# Designing a nanobody against UPF0102 protein COB53_04335

The target is UPF0102 protein COB53_04335 from an unclassified Elusimicrobiota bacterium: MFVEGVVSVQSGRDGEAFAEQFLTGKGWRILARNWRSAGAEVDLVGRDGETLVFVEVKLRTSNTFGTAAAAVGRVKQRKIIRASIGYIRKISHDGPIRFDVIAIDGKVVNHIPDAFRAEGYTL

The starting nanobody, numbered sequentially along its chain, is: QVQLQESGGGLVQAGGSLRLSCAASGTTVSTETMGWYRQAPGKERELVAGIFIYDLLYYADSVKGRFTISRDNAKNTVYLQMNSLKPEDTAVYYCAVMRRRRGTSSLVVDYWGQGTQVTVSS

Computed backbone of the complex, before any changes:
Amino acid sequence: MFVEGVVSVQSGRDGEAFAEQFLTGKGWRILARNWRSAGAEVDLVGRDGETLVFVEVKLRTSNTFGTAAAAVGRVKQRKIIRASIGYIRKISHDGPIRFDVIAIDGKVVNHIPDAFRAEGYTL
Amino acid sequence: QVQLQESGGGLVQAGGSLRLSCAASGTTVSTETMGWYRQAPGKERELVAGIFIYDLLYYADSVKGRFTISRDNAKNTVYLQMNSLKPEDTAVYYCAVMRRRRGTSSLVVDYWGQGTQVTVSS
Repeated sequence: MFVEGVVSVQSGRDGEAFAEQFLTGKGWRILARNWRSAGAEVDLVGRDGETLVFVEVKLRTSNTFGTAAAAVGRVKQRKIIRASIGYIRKISHDGPIRFDVIAIDGKVVNHIPDAFRAEGYTL
Repeated sequence: QVQLQESGGGLVQAGGSLRLSCAASGTTVSTETMGWYRQAPGKERELVAGIFIYDLLYYADSVKGRFTISRDNAKNTVYLQMNSLKPEDTAVYYCAVMRRRRGTSSLVVDYWGQGTQVTVSS
């Protein structure tokens, strides 16, 4: 049974819709949604100024703060990094990149910029 | 036509509080995505607090724990309670209605208020 708070975000699609609204409200440009490459998927690809940002959206069903930032394990991080290489090549991006998490934890939105890095990978 | 009227700005000493109000006409605040933006001199407007779909609340890291956005549907008004104010909070504050672009979840600001000045002295 899921705990429903003030916000009725019940699916990954609802969380991604919110994240897009939130990021564009901050001035980001959204470039891709559900980008798939190399057997992996990135929820959102956006541009924060000059930086190309790959975003994972994590949905929590409890009204608890403070734990959603740890939601992306190393296996998922590797998958996101793999998929990002495909997008970087597609658009021939030659600039900074970043991997962000948006964690929806009950009523509160936590945007965690630079949540993990592609250290040890060839990009 | 949507109109947004901000009030409640002014001069306050550091550590003080202000409550901004945004009275809306031509729309219903309970069905809108609404936010408070601020613009310090020489800087771009930045979103500091917002009420999004599913009543999800956002606060910029710089104001988290000090600012509270809320709305009163009976008065068709959105508020920004600003506590523990700091000189770096000095800016013109704008109320905004944001709406989705053509079949996407991306937002644009569709209507801005006129702005209200907040000045925090040290």

All structures and effects here are computed, not measured, and come from comparing predicted interfaces.

## Trial 1: F52V and L56M

What happens if the nanobody's CDR2 takes both F52V and L56M?

Result: Predicted affinity decreases sharply. In the starting design, binder Phe52 rests against Phe18, Gln21 and Phe22 on a target helix, while binder Leu56 touches the target's Phe18, Lys107 and Val109. The variant cannot be placed reliably. Valine may be too small to replace the ring, but this trial cannot separate the two mutations. The starting design remains the baseline, the best design so far.

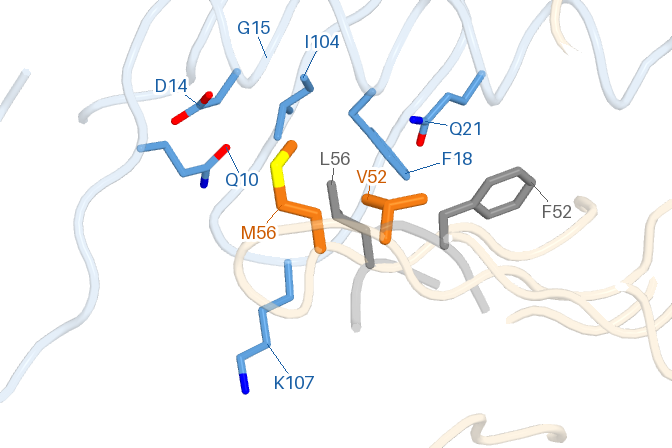
F52V and L56M near target Phe18, Gln21 and Lys107, with old side chains gray, new ones orange and target residues blue. The close-ups each come from a single predicted structure, whose polar contacts are dashed; only those that persist from model to model count as bonds in the text.

## Trial 2: L56M and S105F

How does L56M fare alongside S105F in CDR3?

Result: The pair is predicted to improve binding. Binder Met56 keeps the target's Phe18 and Lys107 and trades Val109 for Val9 and Ile104, a greasy patch that may suit a flexible chain. Binder Phe105 lies against target Ala17 and Glu20, as serine did, but loses a backbone hydrogen bond to Gln21. The backbone of binder Ile53 gains one to that residue.

Neither mutation can take sole credit, and both enter the baseline. Since Met56 is tolerated here, F52V becomes the likelier cause of the first result.

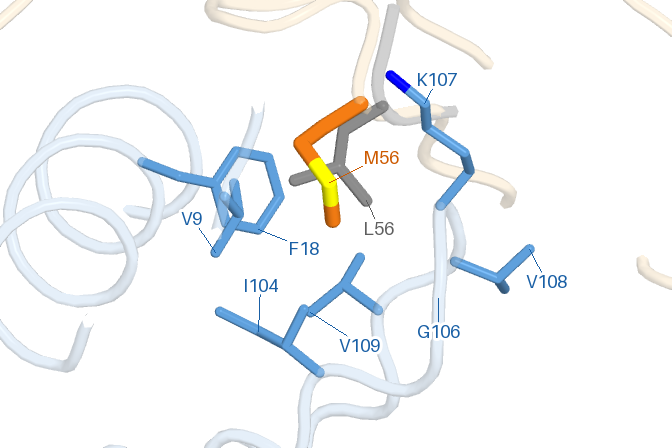
L56M among target Val9, Phe18, Ile104, Lys107 and Val109.

## Trial 3: S106K

Can CDR3 accept a positive charge through S106K?

Result: This mutation is computed to be strongly unfavorable. Binder Ser106 hydrogen-bonds to target Glu20 through both backbone and side chain, and nestles against Thr24. With lysine, the model finds no dependable complex. Lysine could in principle pair with glutamate, but it is probably too long to reproduce serine's close fit. Ser106 stays.

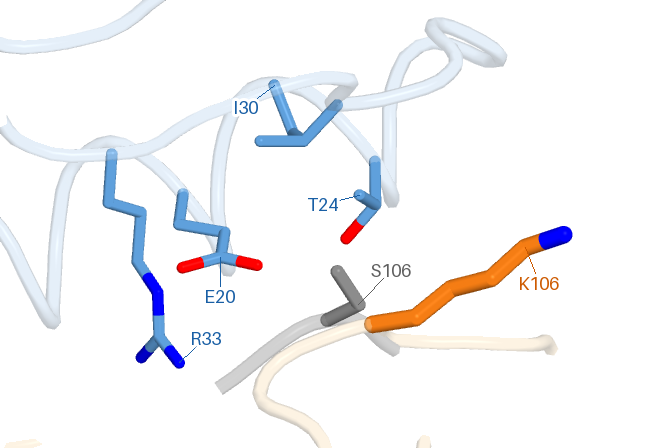
S106K with target Glu20, Thr24, Ile30 and Arg33.

## Trial 4: T104I

What does the more hydrophobic T104I do in CDR3?

Result: A large decrease in affinity is predicted. Binder Thr104 only grazes the target's Glu20 and Arg33, yet isoleucine leaves the binding mode uncertain. Such light contacts do not explain so large an effect. Threonine may help shape the loop, or its hydroxyl may suit these charged neighbors. The mutation is dropped.

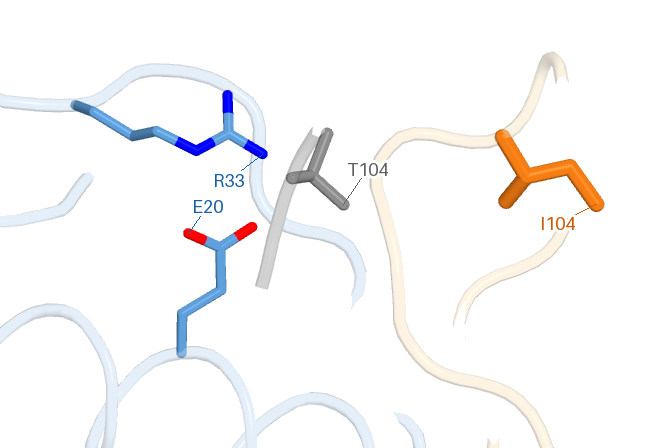
T104I laid onto the earlier design's pose, beside target Glu20 and Arg33.

## Trial 5: L57D and Y58M

How does CDR2 respond to L57D together with Y58M?

Result: The combination is predicted to impair binding severely. In the baseline, binder Leu57 forms a backbone-to-backbone hydrogen bond with target Lys107, and binder Tyr58 leans on target Phe22 and Val109. No convincing arrangement emerges for the variant. Aspartate could disturb the backbone pairing, and methionine lacks tyrosine's flat ring, so either might be responsible. Neither is kept.

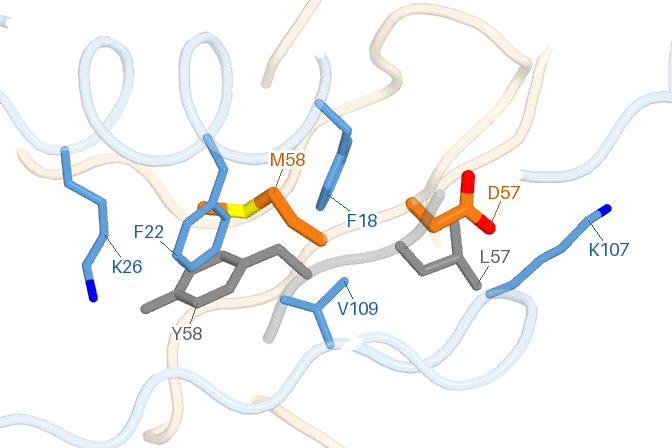
L57D and Y58M near target Phe22, Lys107 and Val109.

## Trial 6: F105M

What follows when F105M swaps a ring for a flexible chain in CDR3?

Result: Predicted affinity increases. Binder Met105 retains phenylalanine's contacts with target Ala17 and Glu20 and also reaches Gln21, while binder Ile53 now meets Ala17. Methionine probably follows the helix surface more easily than a rigid ring, which may also let CDR2 settle closer. Met105 joins the baseline.

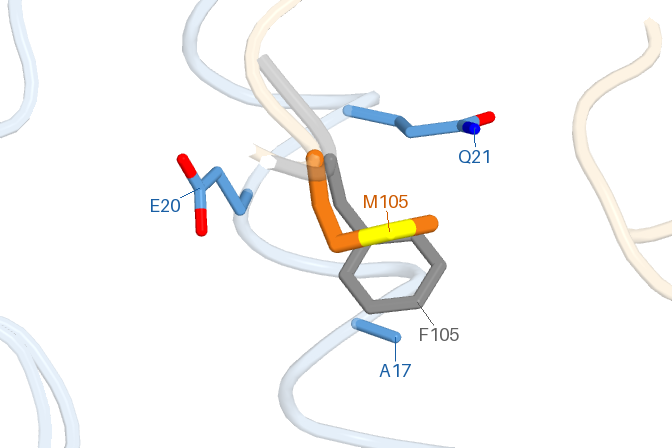
F105M against target Ala17, Glu20 and Gln21.

## Trial 7: L57I

Does moving a side-chain branch with L57I matter in CDR2?

Result: Predicted binding is essentially unchanged. In the current baseline, the backbone of binder Leu57 pairs with those of target Lys107 and Val109. Isoleucine keeps only the Lys107 bond. Because this position meets the target through its main chain, a similar hydrophobic side chain plausibly makes little difference. Leu57 is retained.

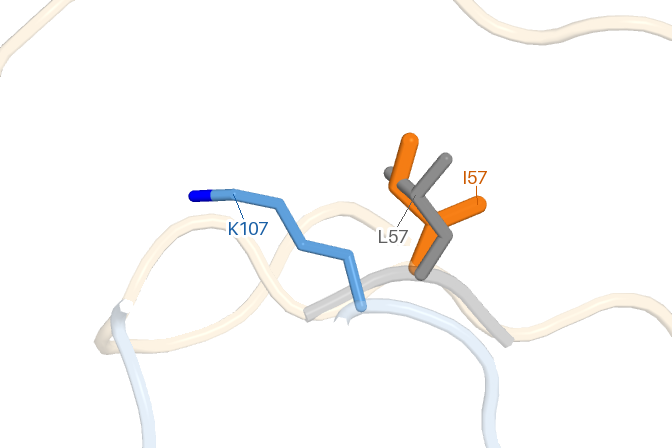
L57I next to target Lys107.

## Trial 8: T104N

How does a polar replacement, T104N, behave in CDR3?

Result: It is computed to be unfavorable. Binder Asn104 has no consistent contact with the target, whereas threonine brushed Glu20 and Arg33. Nearby, binder Ser106 stops packing against target Glu20. With both isoleucine and asparagine faring worse, threonine's particular mix of small size, branching and a hydroxyl may be what positions this loop. The baseline keeps Thr104.

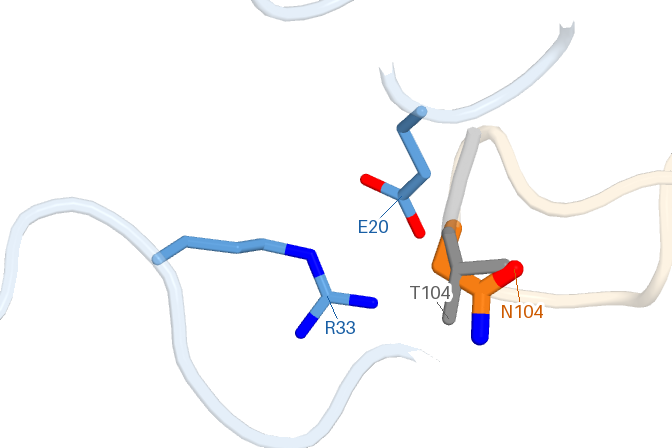
T104N near target Glu20 and Arg33.

## Trial 9: I53V

What is the effect of trimming one carbon from CDR2 with I53V?

Result: Predicted affinity decreases. Binder Ile53 covers the target's Ala17, Phe18 and Gln21, and its backbone hydrogen-bonds to Gln21. Valine holds on to Phe18 alone. Its neighbors suffer too: binder Phe52 loses target Gln21, and binder Tyr54 loses its packing and hydrogen bond with target Asp14. Isoleucine's extra reach seems to seat the whole loop, and it stays.

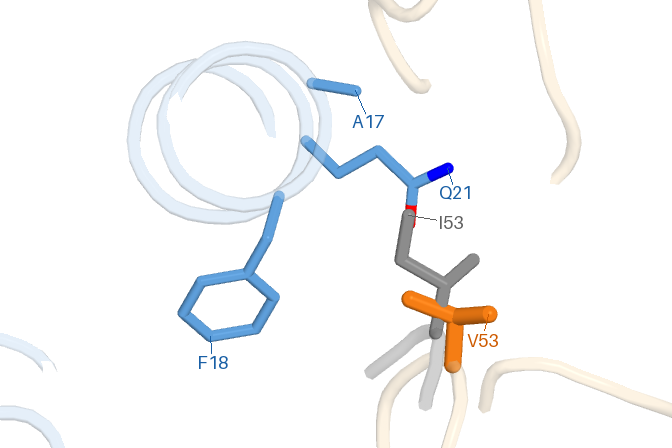
I53V facing target Ala17, Phe18 and Gln21.

## Trial 10: T33I and S106T

What comes of combining T33I in CDR1 with S106T in CDR3?

Result: Together they are predicted to impair binding greatly. Binder Ile33 only skims target Gln21, as threonine did. Binder Thr106 keeps a side-chain hydrogen bond to target Glu20 and contact with Thr24, but loses the backbone bond and the packing with Glu20. That points toward crowding by the added methyl group at position 106, although the mutations are not tested separately. Both are discarded.

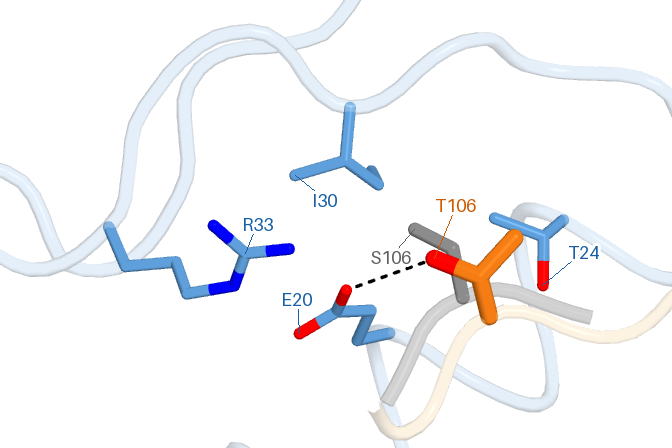
S106T with target Glu20, Thr24, Ile30 and Arg33.

## Trial 11: D55L

Does removing a negative charge from CDR2 with D55L make a difference?

Result: The mutation is computed to be about neutral. Aspartate and leucine alike make only glancing contact with target Lys107, suggesting that the charge contributes little. Elsewhere, binder Thr104 gains packing on target Arg33, while binder Met56, Leu57 and Lys64 lose contacts with target Val108, Val109 and Asn110, respectively. The baseline keeps Asp55.

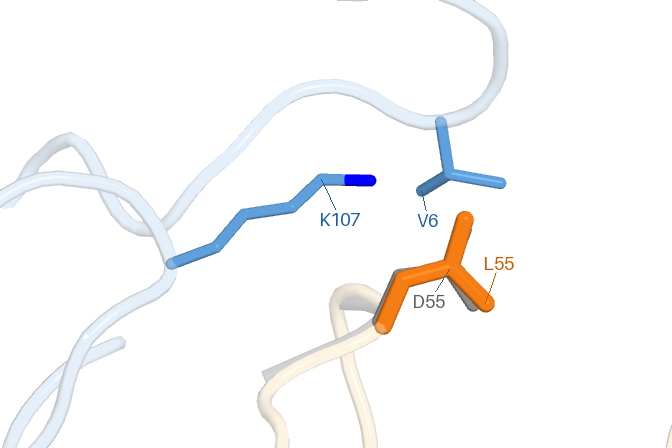
D55L near target Val6 and Lys107.

## Trial 12: S106N

Can an amide stand in for a CDR3 hydroxyl through S106N?

Result: Predicted affinity decreases steeply. Binder Ser106 fits against target Glu20 and Thr24, but the asparagine variant has no trustworthy placement. Asparagine can form hydrogen bonds, so that ability alone seems insufficient. Like lysine and threonine, it is larger than serine, which suggests a tight space. Serine remains.

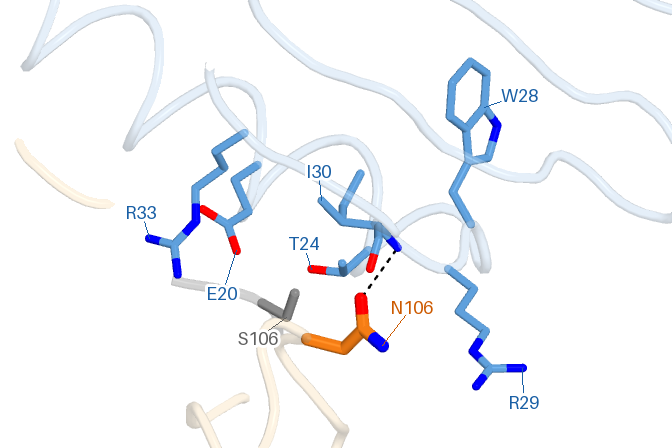
S106N surrounded by target Glu20, Thr24, Ile30 and Arg33.

## Trial 13: F52L and S106K

What if F52L in CDR2 accompanies S106K in CDR3?

Result: The pair is computed to be highly unfavorable. It replaces both the binder ring lying on target Phe18, Gln21 and Phe22 and the serine bonded to target Glu20, and the complex becomes uncertain. S106K already had a similar effect alone, so this says little about Leu52 except that it offers no rescue. The baseline stands.

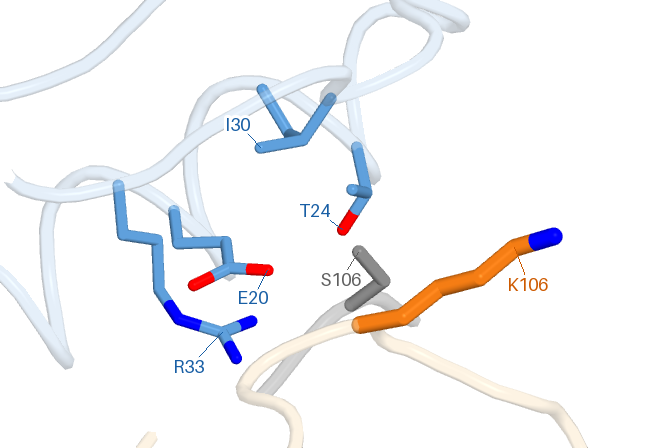
S106K beside target Glu20, Thr24, Ile30 and Arg33.

## Trial 14: T33F

How does a large aromatic side chain, introduced by T33F, fare in CDR1?

Result: It is predicted to improve binding. Binder Phe33 packs against target Gln21, which threonine hardly reached, so the ring appears to fill a gap. The binder's framework residue Leu47 now meets target Gly25 and Lys26, and binder Tyr58 hydrogen-bonds to Lys26.

In exchange, binder Met56 leaves target Ile104 and Val108, and binder Leu57 loses its backbone bond to target Lys107. A closer fit along the helix seems to outweigh these losses. Phe33 is carried into the baseline.

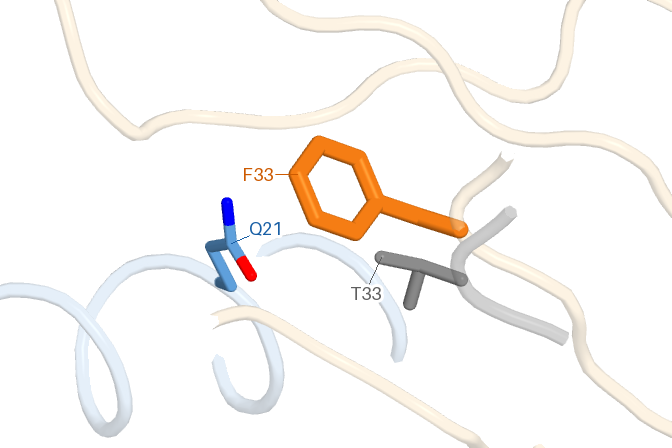
T33F beside target Gln21.

## Trial 15: F33V and R101M

What happens with F33V in CDR1 and R101M in CDR3?

Result: Predicted affinity decreases. Binder Val33 scarcely reaches target Gln21, while position 101 has no lasting target contact as either arginine or methionine. Binder Met105 regains contact with Gln21, but binder Ile53 loses target Ala17, and binder Lys64 loses a hydrogen bond to the backbone of target Val109. Removing the ring is the likelier cause, though an indirect effect of R101M remains possible. Neither is adopted.

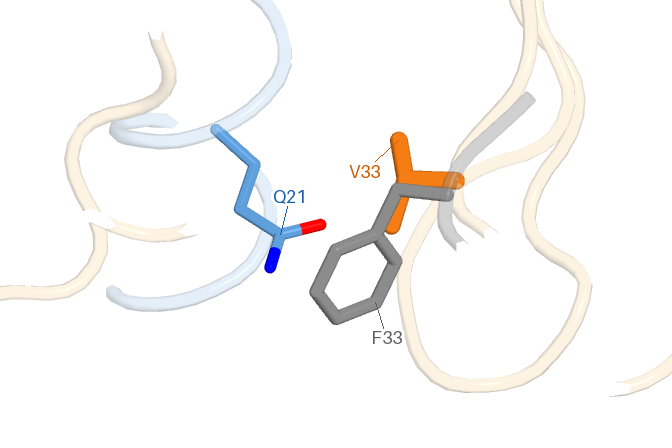
F33V facing target Gln21.

## Trial 16: M56F

Does the site around CDR2 position 56 suit the aromatic mutation M56F?

Result: A large decrease in affinity is computed. Binder Met56 lies among the target's Val9, Phe18, Gly106 and Lys107, whereas phenylalanine keeps only Phe18 and Lys107. Binder Leu57 recovers its backbone bond to target Lys107 and binder Tyr58 touches target Val109, but these do not compensate. The site probably accommodates a slim aliphatic chain better than a broad ring. Met56 stays.

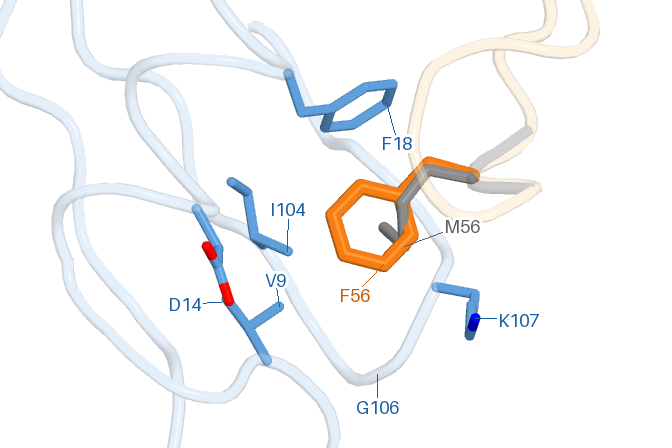
M56F among target Val9, Phe18, Gly106 and Lys107.

## Trial 17: F52Y

What does adding a hydroxyl through F52Y do in CDR2?

Result: The mutation is predicted to impair binding strongly. Binder Tyr52 touches the same target residues as phenylalanine: Phe18, Gln21 and Phe22. Binder Met56, Leu57 and Tyr58 gain contacts, while binder Ile53 loses target Ala17 and binder Lys64 loses its bond to target Val109. These shifts do not readily explain the size of the effect. One possibility is that the hydroxyl is buried without a partner. Phe52 is retained.

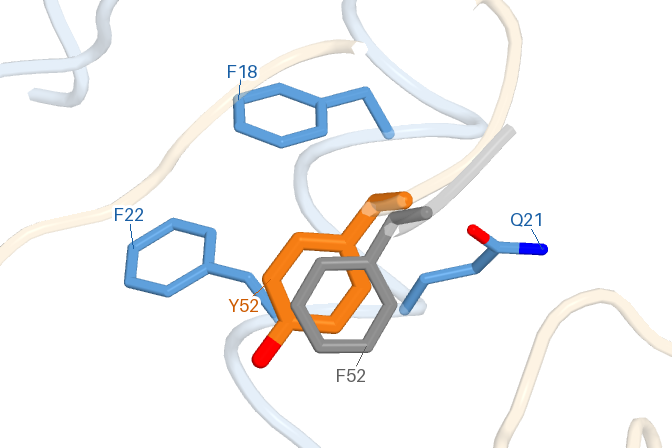
F52Y against target Phe18, Gln21 and Phe22.

## The final design

The best design is the baseline from trial 14, carrying T33F, L56M and S105M relative to the start. Its interface is confidently modelled, and its predicted binding is much better than the starting design's.

Its sequence is: QVQLQESGGGLVQAGGSLRLSCAASGTTVSTEFMGWYRQAPGKERELVAGIFIYDMLYYADSVKGRFTISRDNAKNTVYLQMNSLKPEDTAVYYCAVMRRRRGTMSLVVDYWGQGTQVTVSS

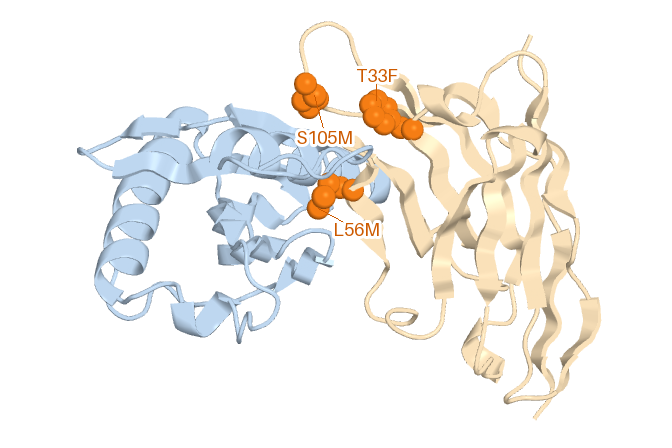
The final complex, with the target pale blue, the binder pale orange and the side chains that differ from the start as orange spheres.

## What this target wants from a binder

The predictions favor hydrophobic side chains fitted closely along the target helix from Asp14 to Lys26. On the binder, that means Phe52 against target Phe18, Gln21 and Phe22, with Ile53 beside it and Phe33 reaching Gln21. Flexible methionines are preferred to phenylalanines at binder position 56, between target Val9 and Phe18, and at position 105, over target Ala17 and Glu20.

Polar contacts frame this core. The models favor a small serine at binder position 106, bonded to target Glu20, and threonine at 104. The binder's Tyr54 bonds to target Asp14, Tyr58 to Lys26, Tyr37 to the backbone of Gly25, and the Leu107 backbone to Thr24, though none of these is tested alone.

Binder positions 55 and 57 tolerate leucine and isoleucine, respectively, without predicted gain. The predictions argue against enlarging Ser106, replacing Thr104, shortening Ile53, putting a ring at position 56 or altering Phe52, even by a single hydroxyl.